A binder for this site has to cover greasy side chains while accommodating the arginines, lysine and glutamates that lie among them. The surface, made of helices and adjoining loops, belongs to a DUF4248 domain-containing protein from Bacteroidaceae, and the binder is a nanobody. All structures and binding outcomes described here are computed predictions, not measurements.

Target sequence: MKKEEETFAIRTYDKAELASLYCPGREPGAALQNLYRWIRRIPRLTEELNATGYNKYRHCYLKQEVEIIVKYLGEP

Starting nanobody: QLQLVESGGGLVQAGGSMRLSCAASRNISDLITGWHRQAPGKQRELVAKIAEGITLYADSVKGRFTISRDNTKNTVYLQMNSLKVEDTAVYYCAAFESDVRETYWGQGTQVTVSS

The predicted pose of the binder on its target:
């Protein structure tokens, strides 16, 4: 009953995949828009992402980008 | 190394209000703290998070729930107003310590909203 057996792994994720982990039970596109909104509200997160050369048009977050997201949002 | 204990849950009628508290065993000012909930048969979902200078809310509770934190008391609060039957769930306090990439969870407190 206690503690989760499944642990979140830091790795590359499709953006919709990661968003669905944070916002389960939503259509993947809606989850993604919500994750974008959360990220945008945290200026330092956006700054760190951009410093890595982040490409907002790519459909995945790279491992390094996921590390940054988790640093500011916590694990899903 | 961090214990979280929720309190304040119970039975409430739709339209009512309830305040949840989460007492932490040590200082939480450096942590990302918040509330998740899990309704029967559903995946656990984020309700709200608070860290220094920021708050985030799930769309389903925005405008009705308010997260707050008293760092001098090591306590996180969730004020829930205008409660709906769909808010019925076990509510879990959570804290994330980024240095060690560890999420700490409370045992949960049941909130039941009756119509």
């Amino acid at each position: 009953m206690k503690k989760e057996e499944e642990t979140f792994a830091i790795r590359t994720y499709d953006k919709a995949e990661l968003a669905s982990l944070y916002c389960p039970g939503r259509e993947p596109g809606a989850a993604l828009q919500n994750l974008y909104r959360w990220i945008r509200r945290i200026p330092r997160l956006t700054e760190e992402l951009n410093a890595t050369g982040y490409n907002k048009y790519r459909h995945c977050y790279l491992k390094q980008e996921v590390e940054i997201i988790v640093k500011y949002l916590g694990e899903p | 190394q961090l214990q979280l204990v929720e309190s304040g849950g119970g039975l409430v009628q739709a339209g009512g209000s309830m305040r949840l508290s989460c007492a932490a065993s040590r200082n939480i000012s450096d942590l990302i703290t918040g509330w998740h909930r899990q309704a029967p048969g559903k995946q656990r979902e984020l309700v709200a998070k608070i860290a220094e200078g920021i708050t985030l809310y799930a769309d389903s509770v925005k405008g009705r729930f308010t997260i707050s934190r008293d760092n001098t008391k090591n306590t996180v609060y969730l004020q829930m107003n205008s409660l709906k039957v769909e808010d019925t769930a076990v509510y879990y306090c959570a804290a994330f310590e980024s240095d060690v990439r560890e999420t700490y969870w409370g045992q949960g407190t049941q909130v039941t909203v009756s119509s």

Residues are numbered sequentially along each chain, not by an antibody scheme. Each mutant is made from, and compared with, the parent sequence, meaning the best design so far.

We begin with K49M in the binder's CDR2. The lysine rests against target L73 and hydrogen bonds to its backbone. K49M is predicted to be strongly unfavorable for binding. The mutant has no reliable modelled pose. Methionine offers a long chain but no hydrogen bond donor, so the lysine's polar tip probably matters.

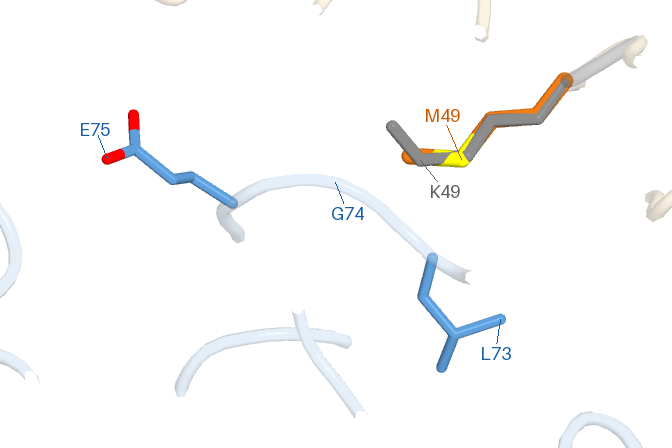
K49M, overlaid on the parent pose near target L73, G74 and E75, with the old side chain gray, the new one orange and target residues blue. Dashes in these pictures mark polar contacts in a single prediction; the discussion ignores those that don't recur across predictions.

In CDR1, I32W replaces an isoleucine that contacts target Y72 and L73. Binding-wise, the mutant is predicted to be severely impaired. No dependable complex emerges, perhaps because the indole ring needs more room than this helix end allows.

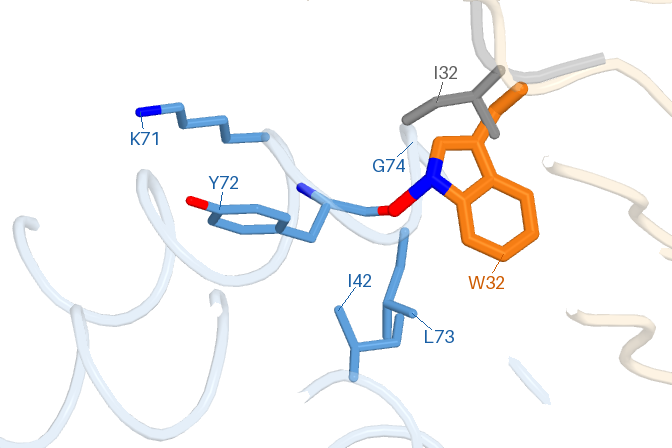
I32W beside target I42, K71, Y72 and L73.

The next mutant pairs I32A, facing target Y72 and L73, with I54V in CDR2, where isoleucine lies against target I42. It is predicted to perform better than the parent sequence, and both replacements are carried forward. A32 only grazes its neighbors, while V54 contacts target R41 as well as I42. Binder E52 now meets target I42 and forms a salt bridge with target R44. Smaller side chains may let CDR2 settle closer, but neither replacement can be credited alone.

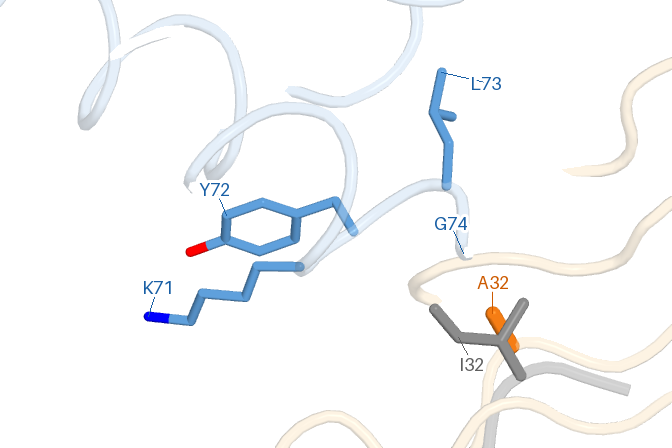
I32A beside target K71, Y72, L73 and G74.

K49E reverses the charge of the lysine that bonds to the backbone of target L73. The replacement is computed to be highly unfavorable for binding, and the nanobody cannot be placed with confidence. Like methionine, glutamate cannot donate a hydrogen bond to a backbone carbonyl, which may explain both results.

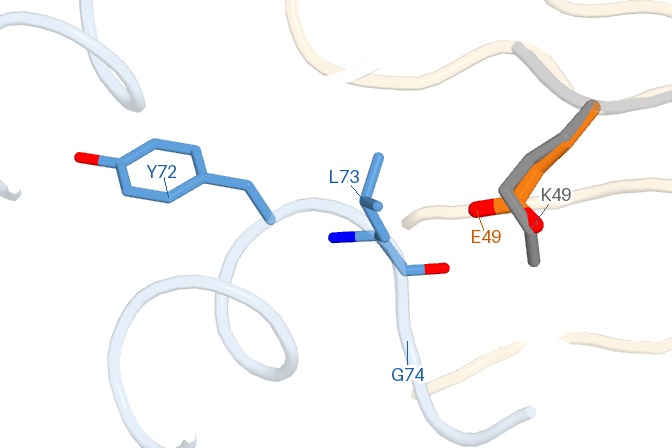
K49E, overlaid on the parent pose near target Y72, L73 and G74.

In CDR3, S98A removes the hydroxyl from a serine that touches target K71. Predicted binding is essentially unchanged, so the parent sequence stays. Alanine keeps that contact, suggesting that the hydroxyl is dispensable, although binder E52 loses its packing against target R44.

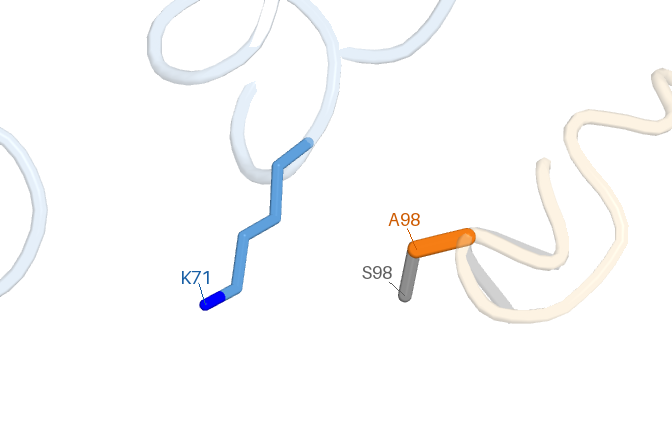
S98A beside target K71.

T103Y replaces a CDR3 threonine that hydrogen bonds to target E75. The mutant is predicted to perform far worse than the parent sequence. The tyrosine lies against target G74 and E75 and bonds to the E75 backbone. Binder R101 trades its salt bridge with target E67 for one with E75 and reaches target I10, binder E102 pairs with target K3, and binder E52 loses its packing on target R44. The ring may force CDR3 into a poorer arrangement despite the added contacts.

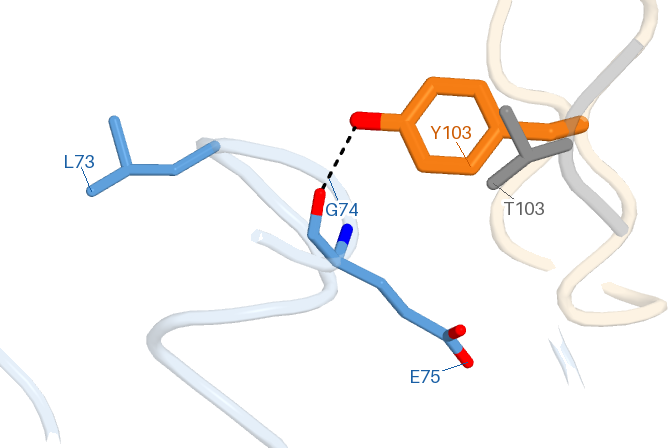
T103Y beside target L73, G74 and E75.

R101K changes the CDR3 arginine that forms a salt bridge with target E67. The replacement is predicted to be neutral for binding and is not kept. Lysine merely brushes target E67 and E75, and binder E52 again loses its packing on target R44. The bridge to E67 therefore seems to contribute little.

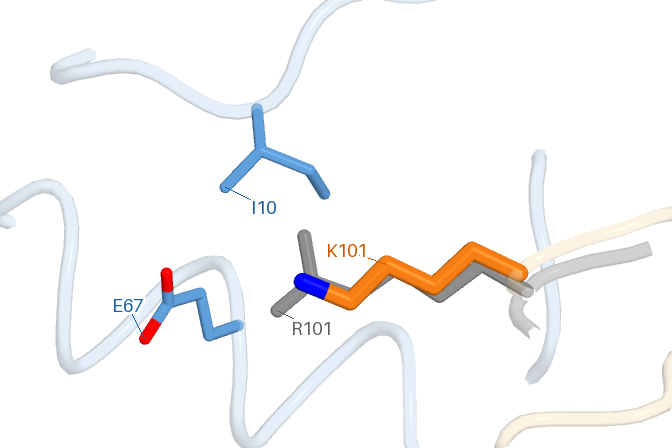
R101K beside target I10 and E67.

Back in CDR2, T55I alters a residue whose backbone hydrogen bonds to target R41. Modelled binding is impaired. The bond survives, while binder D59 stops packing against target R26. These contacts do not clearly explain the decline.

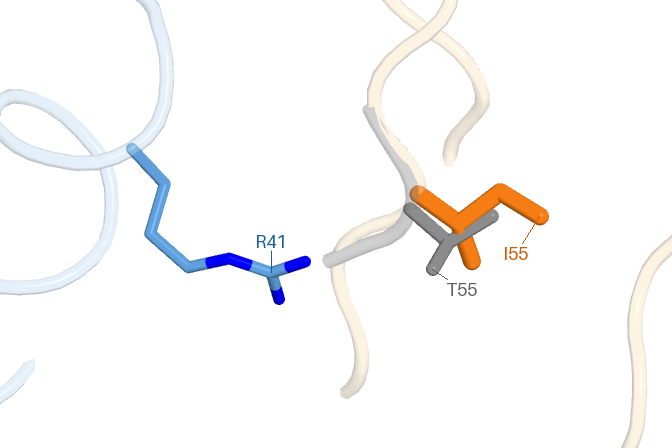
T55I beside target R41.

Now combine T55W, at that same backbone contact, with L56V, which shortens the CDR2 leucine resting on target W38. This mutant is expected to perform much worse than the parent sequence. Both contacts persist, though binder E52 no longer packs against target R44. Valine may cover the target's ring less well, or the new tryptophan may be awkward, and the pair cannot separate these possibilities.

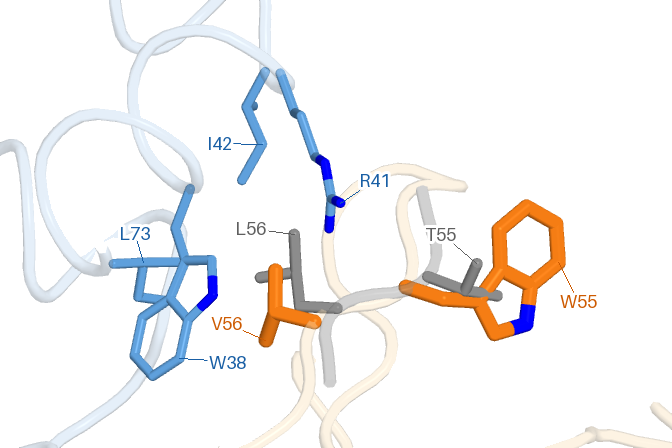
T55W and L56V beside target W38, R41, I42 and L73.

T55P puts proline in place of the threonine whose backbone bonds to target R41. It is predicted to be favorable for binding and joins the parent sequence. The contacts stay the same. Proline has no amide hydrogen, so the bond presumably uses its carbonyl, and its ring may hold the backbone in a shape suited to binding.

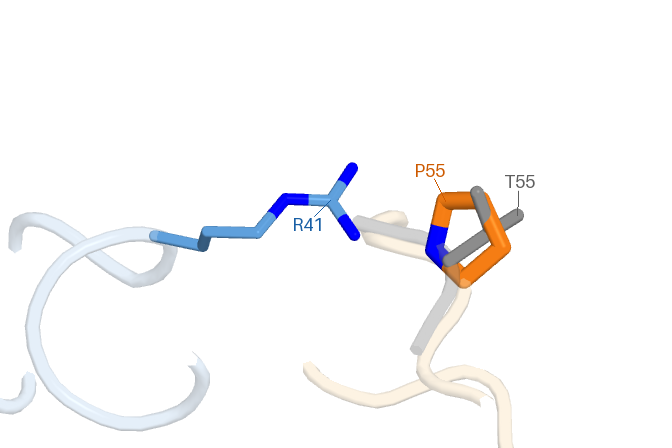
T55P beside target R41.

A58W enlarges a CDR2 alanine that only just reaches target W38. Binding-wise, the mutant is predicted to be impaired. The tryptophan meets target C23, R26 and N34, but binder D59 loses its packing on target R26. Farther away, target E75 gains a salt bridge with binder R101 and loses its hydrogen bond with binder T103. Bulk at one edge may shift the whole interface.

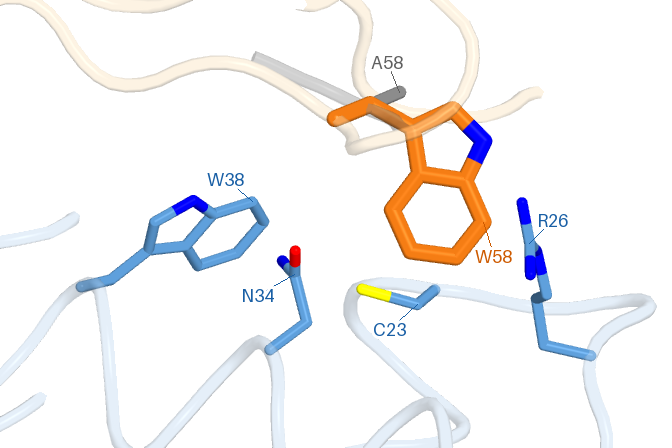
A58W beside target C23, R26, N34 and W38.

L56Y and S98M together change the leucine on target W38 and the serine on target K71. The mutant is predicted to fare far worse than the parent sequence. It yields no trustworthy pose. Either larger side chain could crowd the interface, so the blame cannot be assigned.

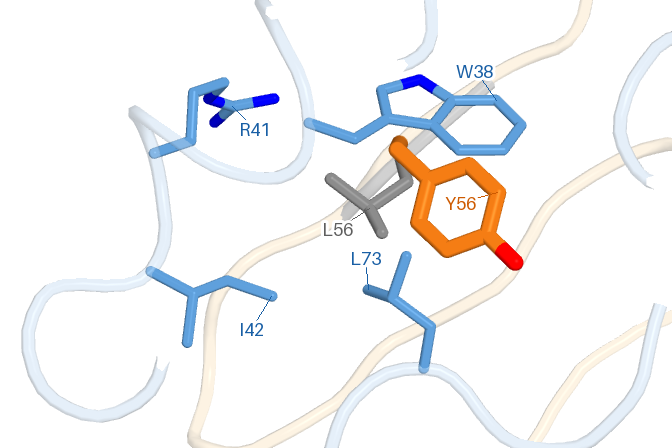
L56Y, overlaid on the parent pose near target W38, R41, I42 and L73.

S98D places a negative charge where serine touches target K71. The replacement is computed to be neutral for binding, and serine is retained. Aspartate contacts the lysine without forming a salt bridge, a reminder that neighboring opposite charges need not pair.

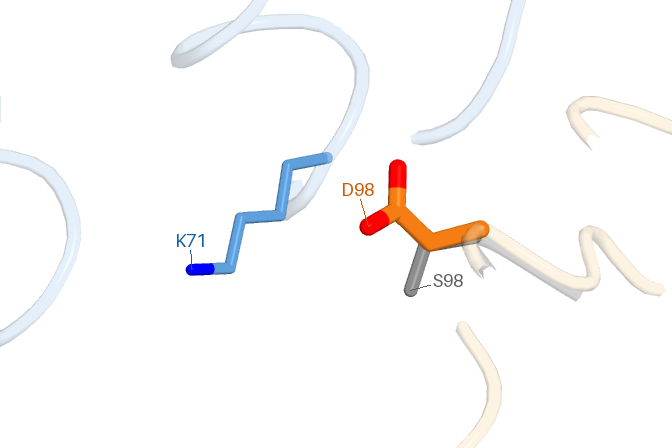
S98D beside target K71.

S98Y gives the same serine, next to target K71, an aromatic ring. Predicted binding is greatly impaired, with no convincing placement on the target. Since alanine and aspartate are tolerated, size is the likely problem.

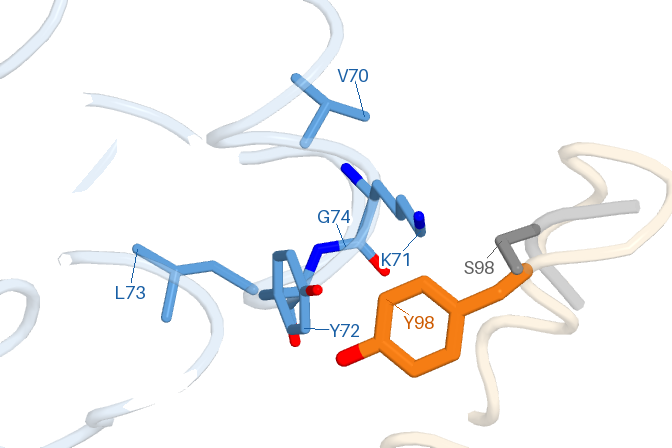
S98Y, overlaid on the parent pose near target V70, K71, Y72, L73 and G74.

L56W exchanges the leucine on target W38 for tryptophan. The mutant is predicted to perform worse than the parent sequence. W56 keeps that contact, reaches target C23 and hydrogen bonds to target N34. Binder K49 gains contacts with target W38 and the E75 backbone, and binder A51 with target L73, but framework E45 leaves target P24. Making room for the ring may seat the nanobody less well.

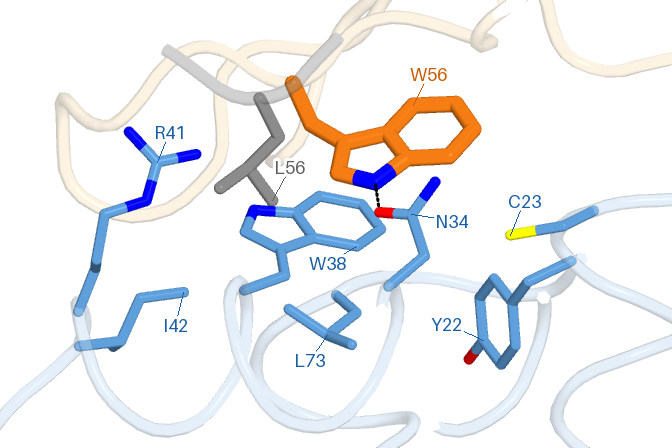
L56W among target Y22, C23, N34, W38 and R41.

L56E introduces a carboxylate in place of that leucine on target W38. It is predicted to be very unfavorable for binding. No reliable pose results, plausibly because burying a charge against the ring strips away water without supplying a partner.

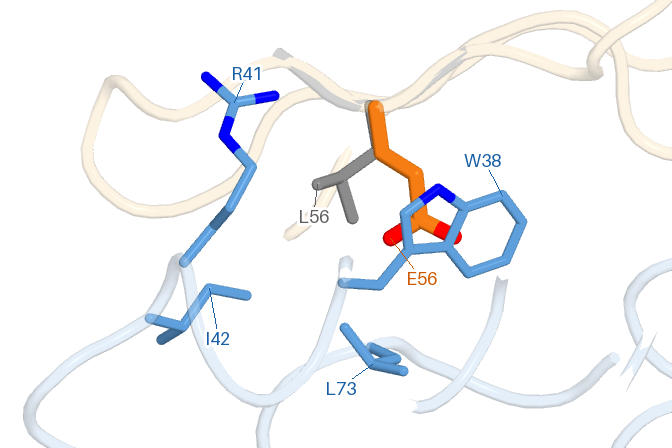
L56E, overlaid on the parent pose near target W38, R41, I42 and L73.

A51L extends a CDR2 alanine that lightly touches target I42, Y72 and L73. Modelled binding is severely impaired. The complex is too uncertain to read, but the space among these residues may fit little more than a methyl group.

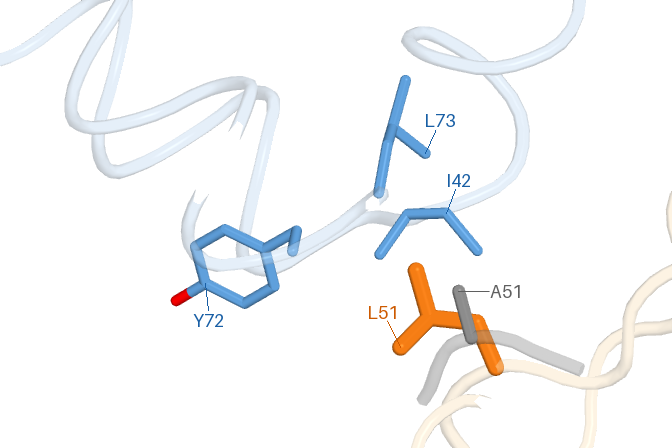
A51L beside target I42, Y72 and L73.

A32V adds two methyl groups to the CDR1 alanine that skims target Y72, L73 and G74. The mutant is predicted to perform better than the parent sequence and takes its place. Valine packs against target L73, probably filling space that alanine leaves empty without the bulk of tryptophan.

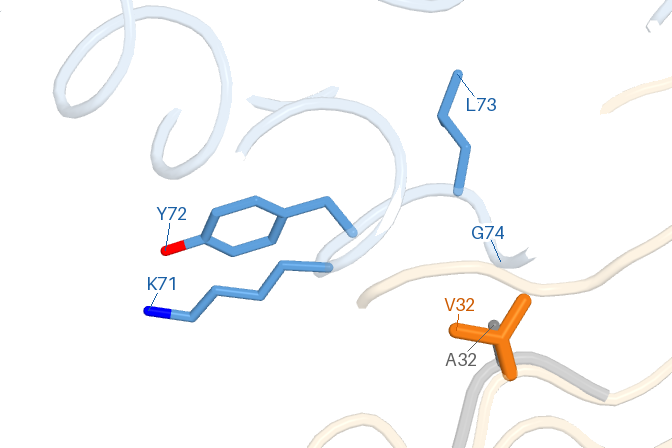
A32V beside target K71, Y72, L73 and G74.

The best design overall carries I32V, I54V and T55P relative to the start. It is predicted to bind far better than the starting nanobody, and its interface is modelled with confidence.

Final sequence: QLQLVESGGGLVQAGGSMRLSCAASRNISDLVTGWHRQAPGKQRELVAKIAEGVPLYADSVKGRFTISRDNTKNTVYLQMNSLKVEDTAVYYCAAFESDVRETYWGQGTQVTVSS

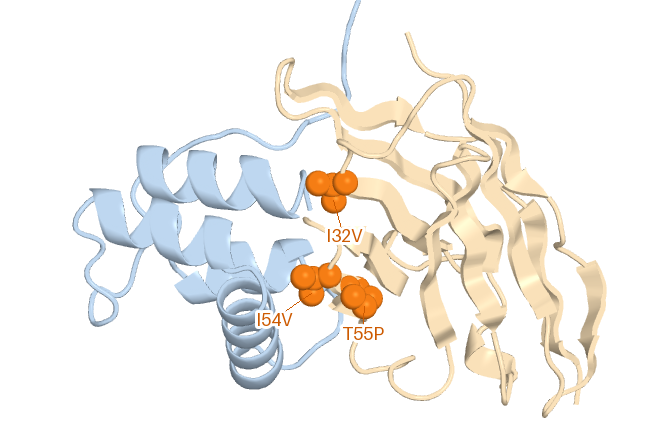
The final complex, with the target pale blue, the binder pale orange and side chains that differ from the start as orange spheres.

For this target, the predictions favor a close fit of modestly sized side chains. Binder position 32 suits valine against target L73, although valine and isoleucine are never compared in isolation. Binder V54 covers target R41 and I42, and proline is the best residue tried at 55, where the backbone bonds to target R41. Binder L56 shares target W38 with framework L46, and position 49 favors lysine, apparently for its hydrogen bond to the target L73 backbone.

Around these, the predictions favor threonine over tyrosine at binder 103, bonded to target E75. The final model also has binder F96 spanning target V70, K71, G74 and E75, and salt bridges from binder E52 and D59 to target R44 and R37 respectively, though none of these three is tested by replacement. Binder 98 accepts small residues, and 101 accepts arginine or lysine.

The predictions argue against removing the donor at binder 49, placing a negative charge at 56, or adding bulk at 32, 51, 56, 58, 98 or 103, even where a larger side chain makes new contacts.